Reading the interface between a minibinder and a thioesterase domain

The target is a thioesterase domain-containing protein from Candidatus Giovannonibacteria, or possibly one domain of it: MIEVIDMKKEKSFQDYFPGNGCAGCGPANKTAHGHRIKTRWGSKPALETICEWKPALHPACRAGRPGTLHGGCAISLMDCNSIWTAIAARYEFEGRPFGSKPIIYYVTAGLKEPCKFIRPLPLDADHLTILSKVMEMHEKSGTCVLYSEIVVKGIKYAETGVIAVRVKPDKKENWGWIHPTQKK

The starting design is a minibinder of 66 residues: MRRRLTEADLERLKELARAGDGDDDDFFLLMMELFDDNWEELWGSPEFQDAFDLVWRRRWRAVRRR

Here is the predicted structure of the unmutated complex.
Amino acid sequence: MIEVIDMKKEKSFQDYFPGNGCAGCGPANKTAHGHRIKTRWGSKPALETICEWKPALHPACRAGRPGTLHGGCAISLMDCNSIWTAIAARYEFEGRPFGSKPIIYYVTAGLKEPCKFIRPLPLDADHLTILSKVMEMHEKSGTCVLYSEIVVKGIKYAETGVIAVRVKPDKKENWGWIHPTQKK
Amino acid sequence: MRRRLTEADLERLKELARAGDGDDDDFFLLMMELFDDNWEELWGSPEFQDAFDLVWRRRWRAVRRR
């Protein structure tokens, strides 16, 4: 098997939560503005993730500049891929099966330096590759320091530092993660 | 947990940010405790934002060295 990456056949992190309606990551967001990213472990499981995303399937993500992806969409891709990386890494850190209860929730506390649009992101690319890496996982708080980038054909186009914080167990849960077939 | 943000909380966050003890997890624990009930007031505080940026730069420098 030369296709070392059979990533499109593996269940993505988001597929465990088919009722999630988030604009960036929700499988249930079928609107023109739903990005529906699919995040999977990359070359270093538990530390690095990858998402391949096809701009042609998302015509609503156009910037005013012709042929260019909207910057907000680019941010959304890195934001959500980072959050699902933090969630998945925390399950690994705790030695728990992915998706097991109690559900691990993260929110983005900040997009931080380095945070840059390095090159205009092309809509005519076959795909964009979003790479996220856990830089640090804090034992007690669960706070996760991450680095994310968007790459096209091996060239970096955008990047950001991300700080993701865990939602406390005694707060609201199930934010948009209700499975559509199990809605009450 | 009705955790109202106080001036003492802001002073503690600033103290933790400036001290830089360990891996800064105590800063993050207090921030997490305050977050959901005080989001707008906390994030709107320049004092908090300065402390948060100091901690971020310290964490980033520590992890990129590896």

The site spans several target strands and their neighbouring loops. Nonpolar residues such as Ala109, Val145, Ile163 and Val165 lie alongside polar ones such as Lys112, Glu136 and His138, and the binder meets them mainly with its second and third helices. Every target residue named here is numbered above 100, so lower numbers always belong to the binder.

All structures and binding effects described here are computed, and none has been measured. Each trial mutates the best design so far, called the parent.

Trial 1. Asp36, in the binder's second helix, rests against the target's Lys171. What follows from changing aspartate 36 to serine?

Result: Predicted binding is weaker, and the parent stays. The mutant cannot be placed reliably on the target, so we can only infer that serine is too short to serve this loop well.

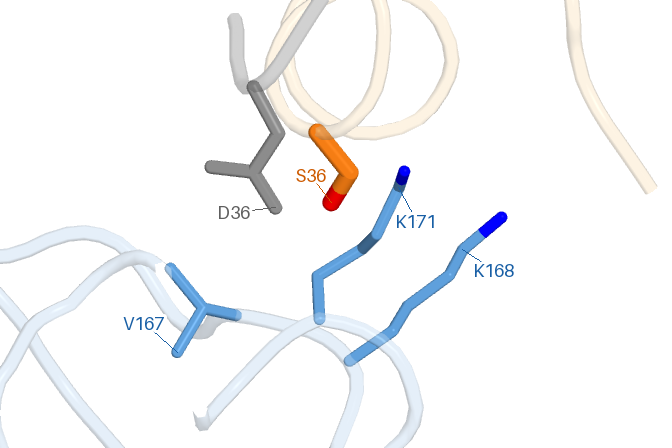
Aspartate 36 (gray) to serine (orange), with the target's Val167, Lys168 and Lys171 in blue. Only one of the repeated predictions is pictured each time, with dashes for its possible hydrogen bonds; a bond that most other predictions lack is treated as absent in the text.

Trial 2. Asp25 touches the target's His138 and hydrogen bonds to Ser141 and to the backbone of Lys140 and Ser141. What does mutating aspartate 25 to glycine do?

Result: The mutation is expected to reduce affinity and is dropped. No dependable arrangement of the complex emerges. Glycine has no side chain to accept hydrogen bonds and also tends to loosen helices, and either could matter.

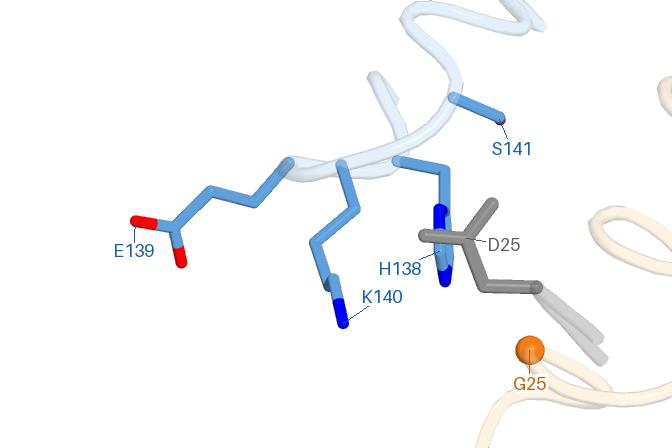
Aspartate 25 to glycine, beside target residues His138 through Ser141.

Trial 3. Met31, in the second helix, only grazes the target's Val165. How does methionine 31 to alanine fare?

Result: It is predicted to weaken binding, so methionine stays. Ala31 makes no lasting contact. Asp26 gains a salt bridge to Lys140, but Phe35 leaves Val107, Asp36 leaves Lys171, and Asp23 loses a hydrogen bond to His138. Methionine may help to seat its neighbours.

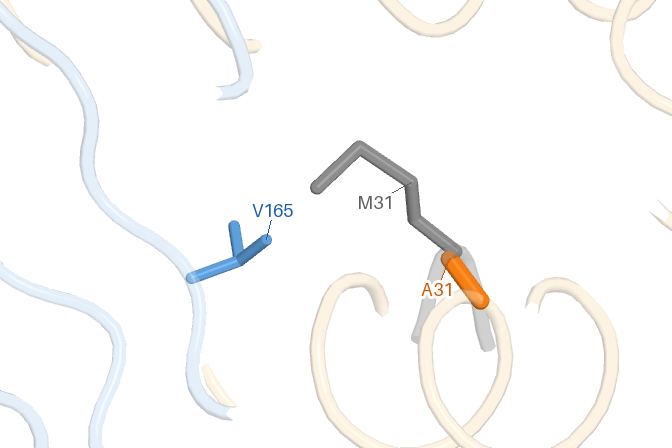
Methionine 31 to alanine, near the target's Val165.

Trial 4. Further along that helix, Trp43 lies against the target's Ala109. What happens on changing tryptophan 43 to phenylalanine?

Result: The change is predicted to strengthen binding, and the mutant becomes the parent. Phe43 still lies on Ala109, so the contacts do not explain the gain. The smaller ring may simply fit more easily.

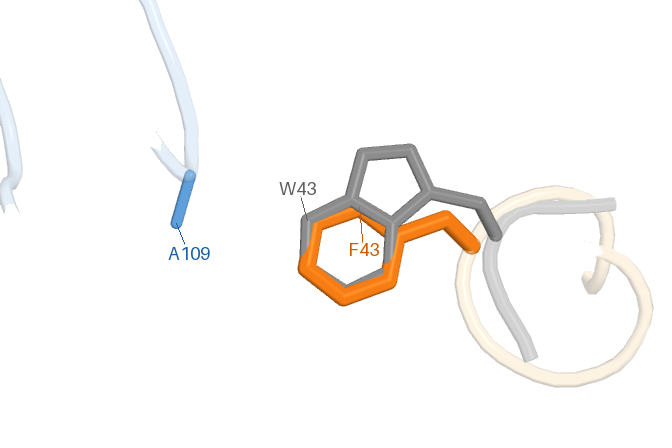
Tryptophan 43 to phenylalanine, with the target's Ala109.

Trial 5. Phe52, in the third helix, contacts the target's Ala109, Lys112 and Ile163. What is the effect of phenylalanine 52 to leucine?

Result: It is expected to enhance affinity and is carried forward. In this model Leu52 keeps only Lys112, while Arg59 gains contact with Val145 and Asp25 stops resting on His138. Leucine may let the helix settle differently while still covering the hydrocarbon stem of the lysine.

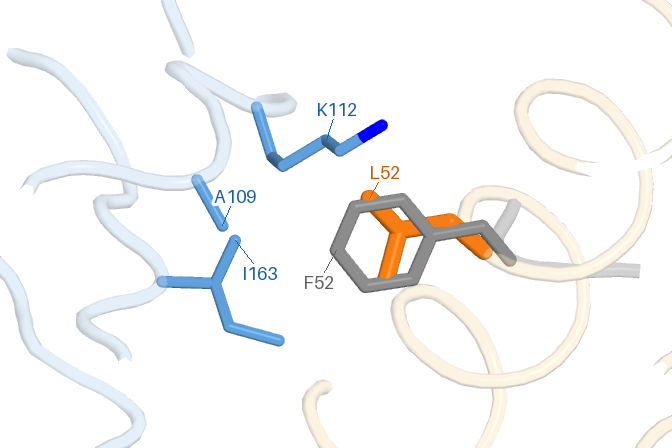
Phenylalanine 52 to leucine, among the target's Ala109, Lys112 and Ile163.

Trial 6. Phe28, in the second helix, sits against the target's His138, Thr143 and Ile163. How does the complex respond to phenylalanine 28 to histidine?

Result: Predicted binding is much weaker, and the mutation is discarded. The binder's placement becomes uncertain. Histidine keeps a flat ring but adds polar nitrogens, which probably pay a penalty for leaving water to lie beside Ile163.

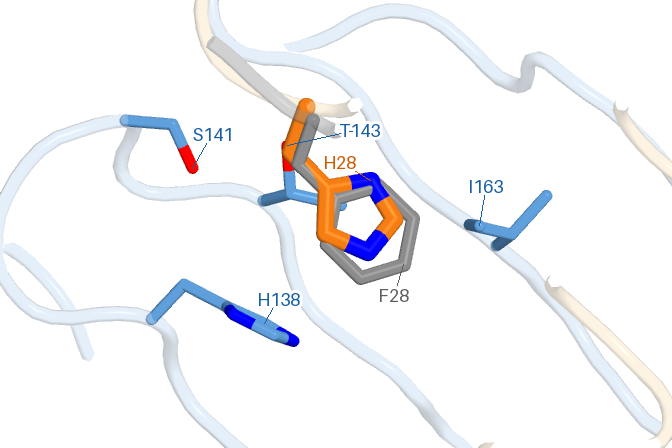
Phenylalanine 28 to histidine, with the target's His138, Thr143 and Ile163.

Trial 7. In the current parent, Met32 touches the target's Val165 and Lys168, Phe35 touches Val107 and Val165, and Trp39 has no consistent target partner. What comes of combining methionine 32 to arginine, phenylalanine 35 to leucine and tryptophan 39 to glutamate?

Result: Together they are predicted to stabilize the complex, and all three enter the parent. Arg32 meets Ser141, though it also nears the like-charged Arg166. Leu35 covers Val165 and Val167, and Glu39 brushes Val107. At His138, Asp25 gains a hydrogen bond while Asp23 loses contacts. Leucine plausibly suits the valines, and glutamate an exposed position, but no single mutation can take the credit.

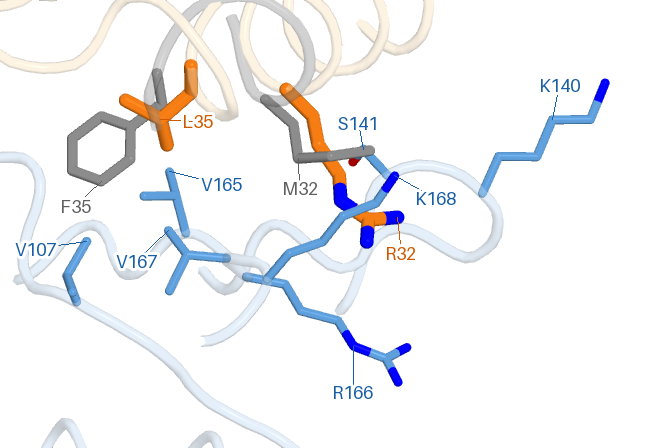
Methionine 32 to arginine and phenylalanine 35 to leucine, with target residues including Val107, Ser141, Val165, Arg166 and Val167.

Trial 8. Asp36 now leans on the target's Lys168. What does aspartate 36 to tryptophan do?

Result: Predicted binding is about the same, and the parent is retained. Trp36 spreads over Val167, Lys168 and Pro169, and Asp37 gains a salt bridge to Lys168. The added contacts bring no clear benefit, yet the negative charge at position 36 appears dispensable when a large side chain replaces it.

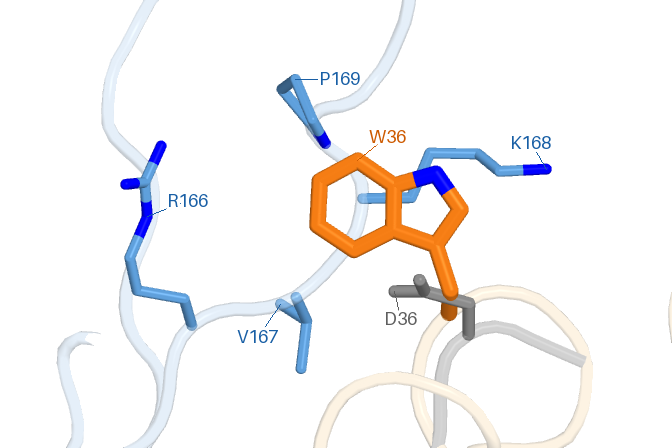
Aspartate 36 to tryptophan, beside target residues Arg166 through Pro169.

Trial 9. Leu52 touches both Lys112 and Ile163 of the target in this parent. What follows from leucine 52 to alanine?

Result: The mutation is predicted to destabilize the complex greatly, so leucine stays. Ala52 holds no stable contact, and Trp56 loses its packing against Glu113. Read with trial 5, this suggests a preferred size: leucine is enough, but a lone methyl group leaves a gap.

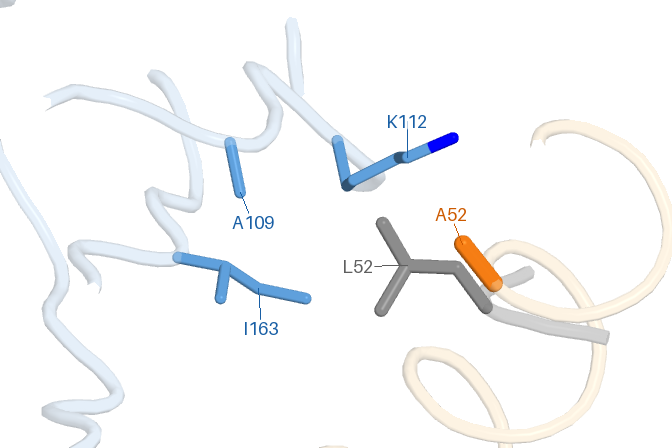
Leucine 52 to alanine, with the target's Ala109, Lys112 and Ile163.

Trial 10. Asp36 contacts the target's Lys168, while Lys14 in the first helix and Leu54 in the third have no regular target contact. How do lysine 14 to glutamine, aspartate 36 to serine and leucine 54 to arginine fare together?

Result: The set is expected to reduce affinity and is not kept. Ser36 scarcely reaches Lys168, and Gln14 and Arg54 stay off the target. Asp23 regains contacts with His138 as Asp25 loses its hydrogen bond there. Serine is a suspect, given trial 1, but the other mutations could affect the binder's own fold.

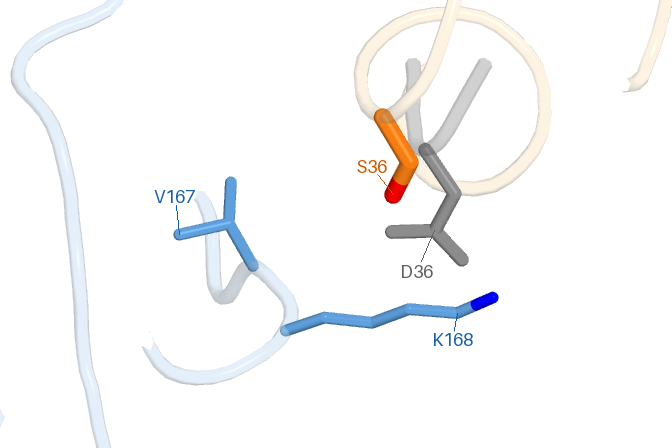
Aspartate 36 to serine, near the target's Val167 and Lys168.

Trial 11. Phe28 still lies against the target's His138, Thr143 and Ile163. What happens with phenylalanine 28 to aspartate?

Result: This is predicted to weaken binding sharply, and the parent stands. There is no trustworthy model of the contacts. A short, charged side chain probably leaves this partly nonpolar patch uncovered and is costly to bury.

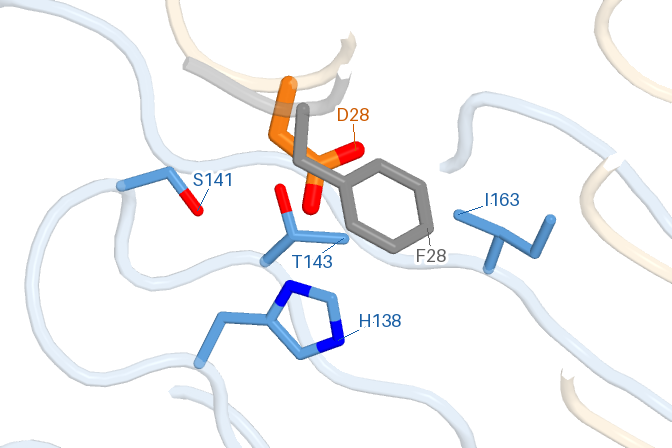
Phenylalanine 28 to aspartate, with the target's His138, Thr143 and Ile163.

Trial 12. Leu29 touches the target's Lys140 and Ser141, Leu52 touches Lys112 and Ile163, and Val63 touches Met135 and Glu136. What is the joint effect of leucine 29 to phenylalanine, leucine 52 to phenylalanine and valine 63 to tyrosine?

Result: Predicted binding is far weaker, and none is adopted. The binder finds no well-defined position. Three larger side chains may crowd the interface, and one reverses the mutation of trial 5, but their shares cannot be separated.

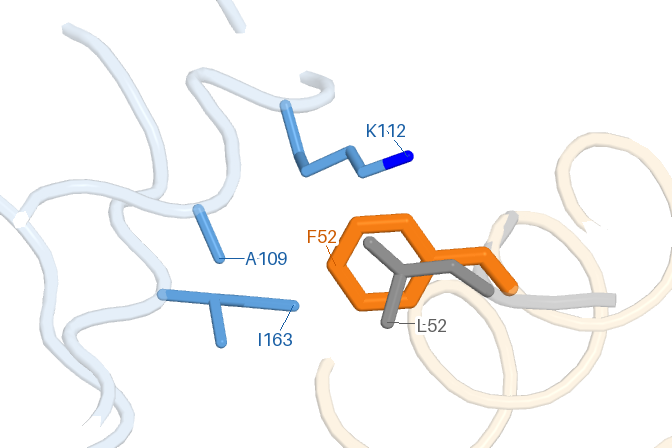
Leucine 52 to phenylalanine, among the target's Ala109, Lys112 and Ile163.

Trial 13. Glu7, in the first helix, has no persistent contact with the target. What does glutamate 7 to glutamine do?

Result: Expected affinity is essentially unchanged, and the parent stays. Gln7 is also clear of the target, which likely explains why losing the charge matters little.

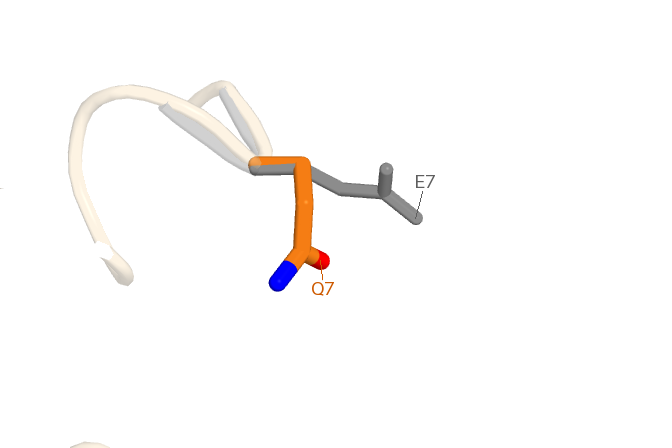
Glutamate 7 to glutamine, with no target residue near enough to draw.

Trial 14. Leu29 rests on the target's Lys140 and Ser141, Phe43 on Ala109, and Val63 on Met135 and Glu136. What comes of leucine 29 to serine, phenylalanine 43 to tryptophan and valine 63 to phenylalanine?

Result: The combination is predicted to destabilize the complex and is set aside. Ser29 only skims its loop, Trp43 keeps Ala109, and Phe63 keeps Met135 but not Glu136. Lost packing and the reversal of trial 4 may outweigh gains elsewhere, which include a hydrogen bond from Arg32 to the backbone of Arg166.

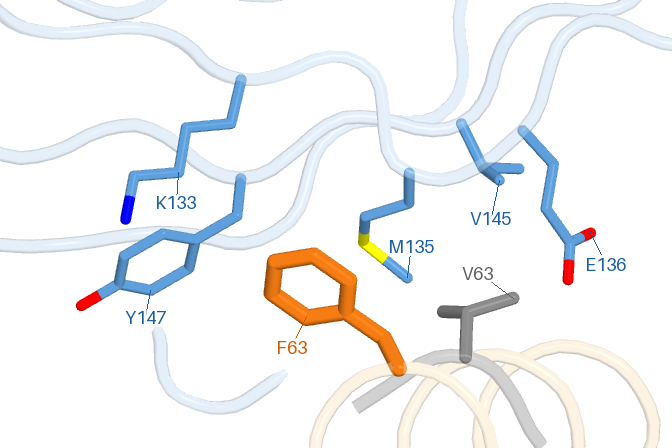
Valine 63 to phenylalanine, with target residues including Met135, Glu136 and Tyr147.

Trial 15. With Phe28 against the target's His138, Thr143 and Ile163, how does phenylalanine 28 to leucine fare?

Result: Predicted binding holds roughly level, and the parent keeps phenylalanine. Leu28 retains His138 and Thr143 but not Ile163, while Leu29 picks up His138. Set beside histidine and aspartate, leucine suggests that nonpolar bulk matters more here than a ring.

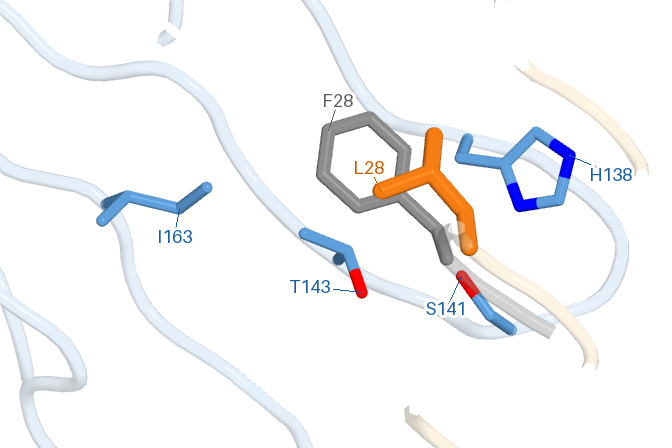
Phenylalanine 28 to leucine, with the target's His138, Thr143 and Ile163.

Trial 16. Leu52 contacts the target's Lys112 and Ile163, and Arg57 lies against Glu113. The binder's terminal Arg66 forms a salt bridge with Glu136 and a hydrogen bond to the backbone of Met135. What follows from leucine 52 to methionine, arginine 57 to isoleucine and arginine 66 to glutamine?

Result: These are expected to reduce affinity, and the parent remains. Met52 keeps only Ile163, Ile57 loses touch with the target, and Gln66 just brushes Met135. Removing two positive charges near target glutamates is a plausible cause, though the change at position 52 may contribute.

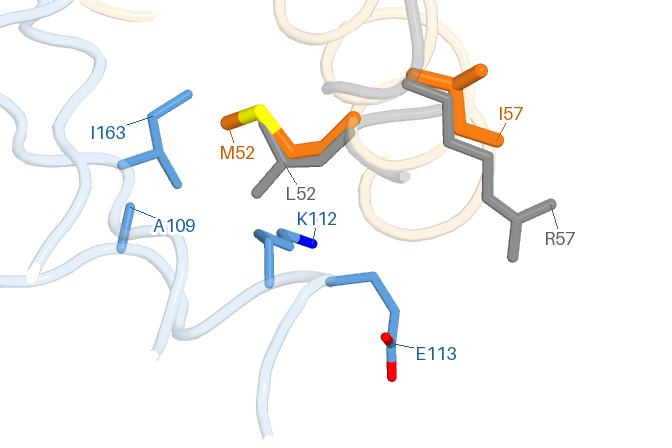
Leucine 52 to methionine and arginine 57 to isoleucine, with the target's Ala109, Lys112, Glu113 and Ile163.

Trial 17. Trp60, in the third helix, lies across the target's Pro114, Met135 and Tyr147. What does tryptophan 60 to methionine do?

Result: It is predicted to weaken binding greatly and is rejected. Met60 makes only glancing contact with Met135 and Val145. A thin, flexible chain apparently cannot cover this patch as the broad indole ring does, even though both are hydrophobic.

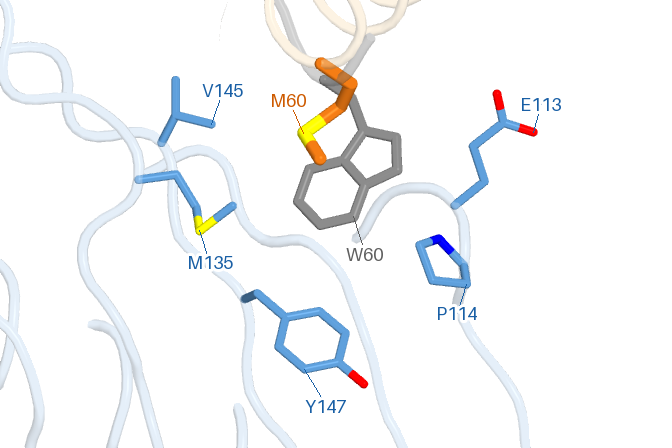
Tryptophan 60 to methionine, with the target's Pro114, Met135, Val145 and Tyr147.

The best design is the parent formed in trial 7. It carries methionine 32 to arginine, phenylalanine 35 to leucine, tryptophan 39 to glutamate, tryptophan 43 to phenylalanine and phenylalanine 52 to leucine. Its predicted binding is much stronger than that of the starting design, and its interface is modelled with confidence.

Its sequence is: MRRRLTEADLERLKELARAGDGDDDDFFLLMRELLDDNEEELFGSPEFQDALDLVWRRRWRAVRRR

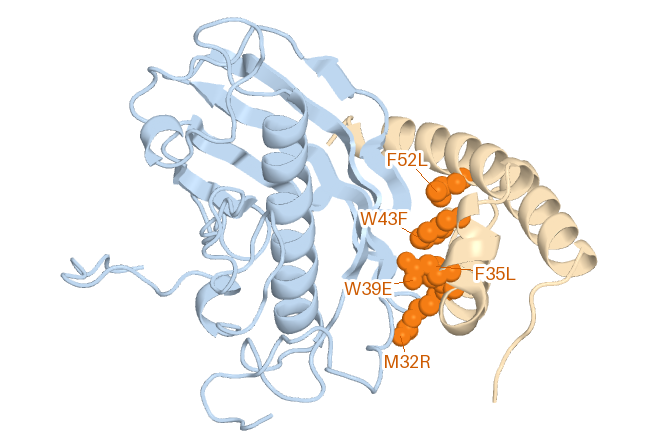
The final complex, with the target in pale blue, the binder in pale orange and the side chains that differ from the start as orange spheres.

Against this target, the predictions favor two helices bearing nonpolar side chains of well-matched size. Binder position 28 takes phenylalanine or leucine against the target's His138 and Thr143. Position 52 does best with leucine against Lys112 and Ile163, position 43 with phenylalanine on Ala109, and position 60 with tryptophan across Pro114, Met135 and Tyr147. Met31 and Leu35 cover the Val165 region, although Leu35 is tested only in combination. Trp56 lies broadly over the target's strands and hydrogen bonds to the backbone of Glu113, but no trial tests its importance.

Around this core, the predictions favor keeping Asp25 by the target's His138, and aspartate or tryptophan at position 36 by Lys168. The best design also pairs Asp53 with Lys112, and Arg59 and Arg66 with Glu136, though no trial isolates these salt bridges. The predictions argue against polar residues at 28, glycine at 25, alanine at 31 or 52, serine at 36, methionine at 60, and placing aromatic rings at 29, 52 and 63 all at once.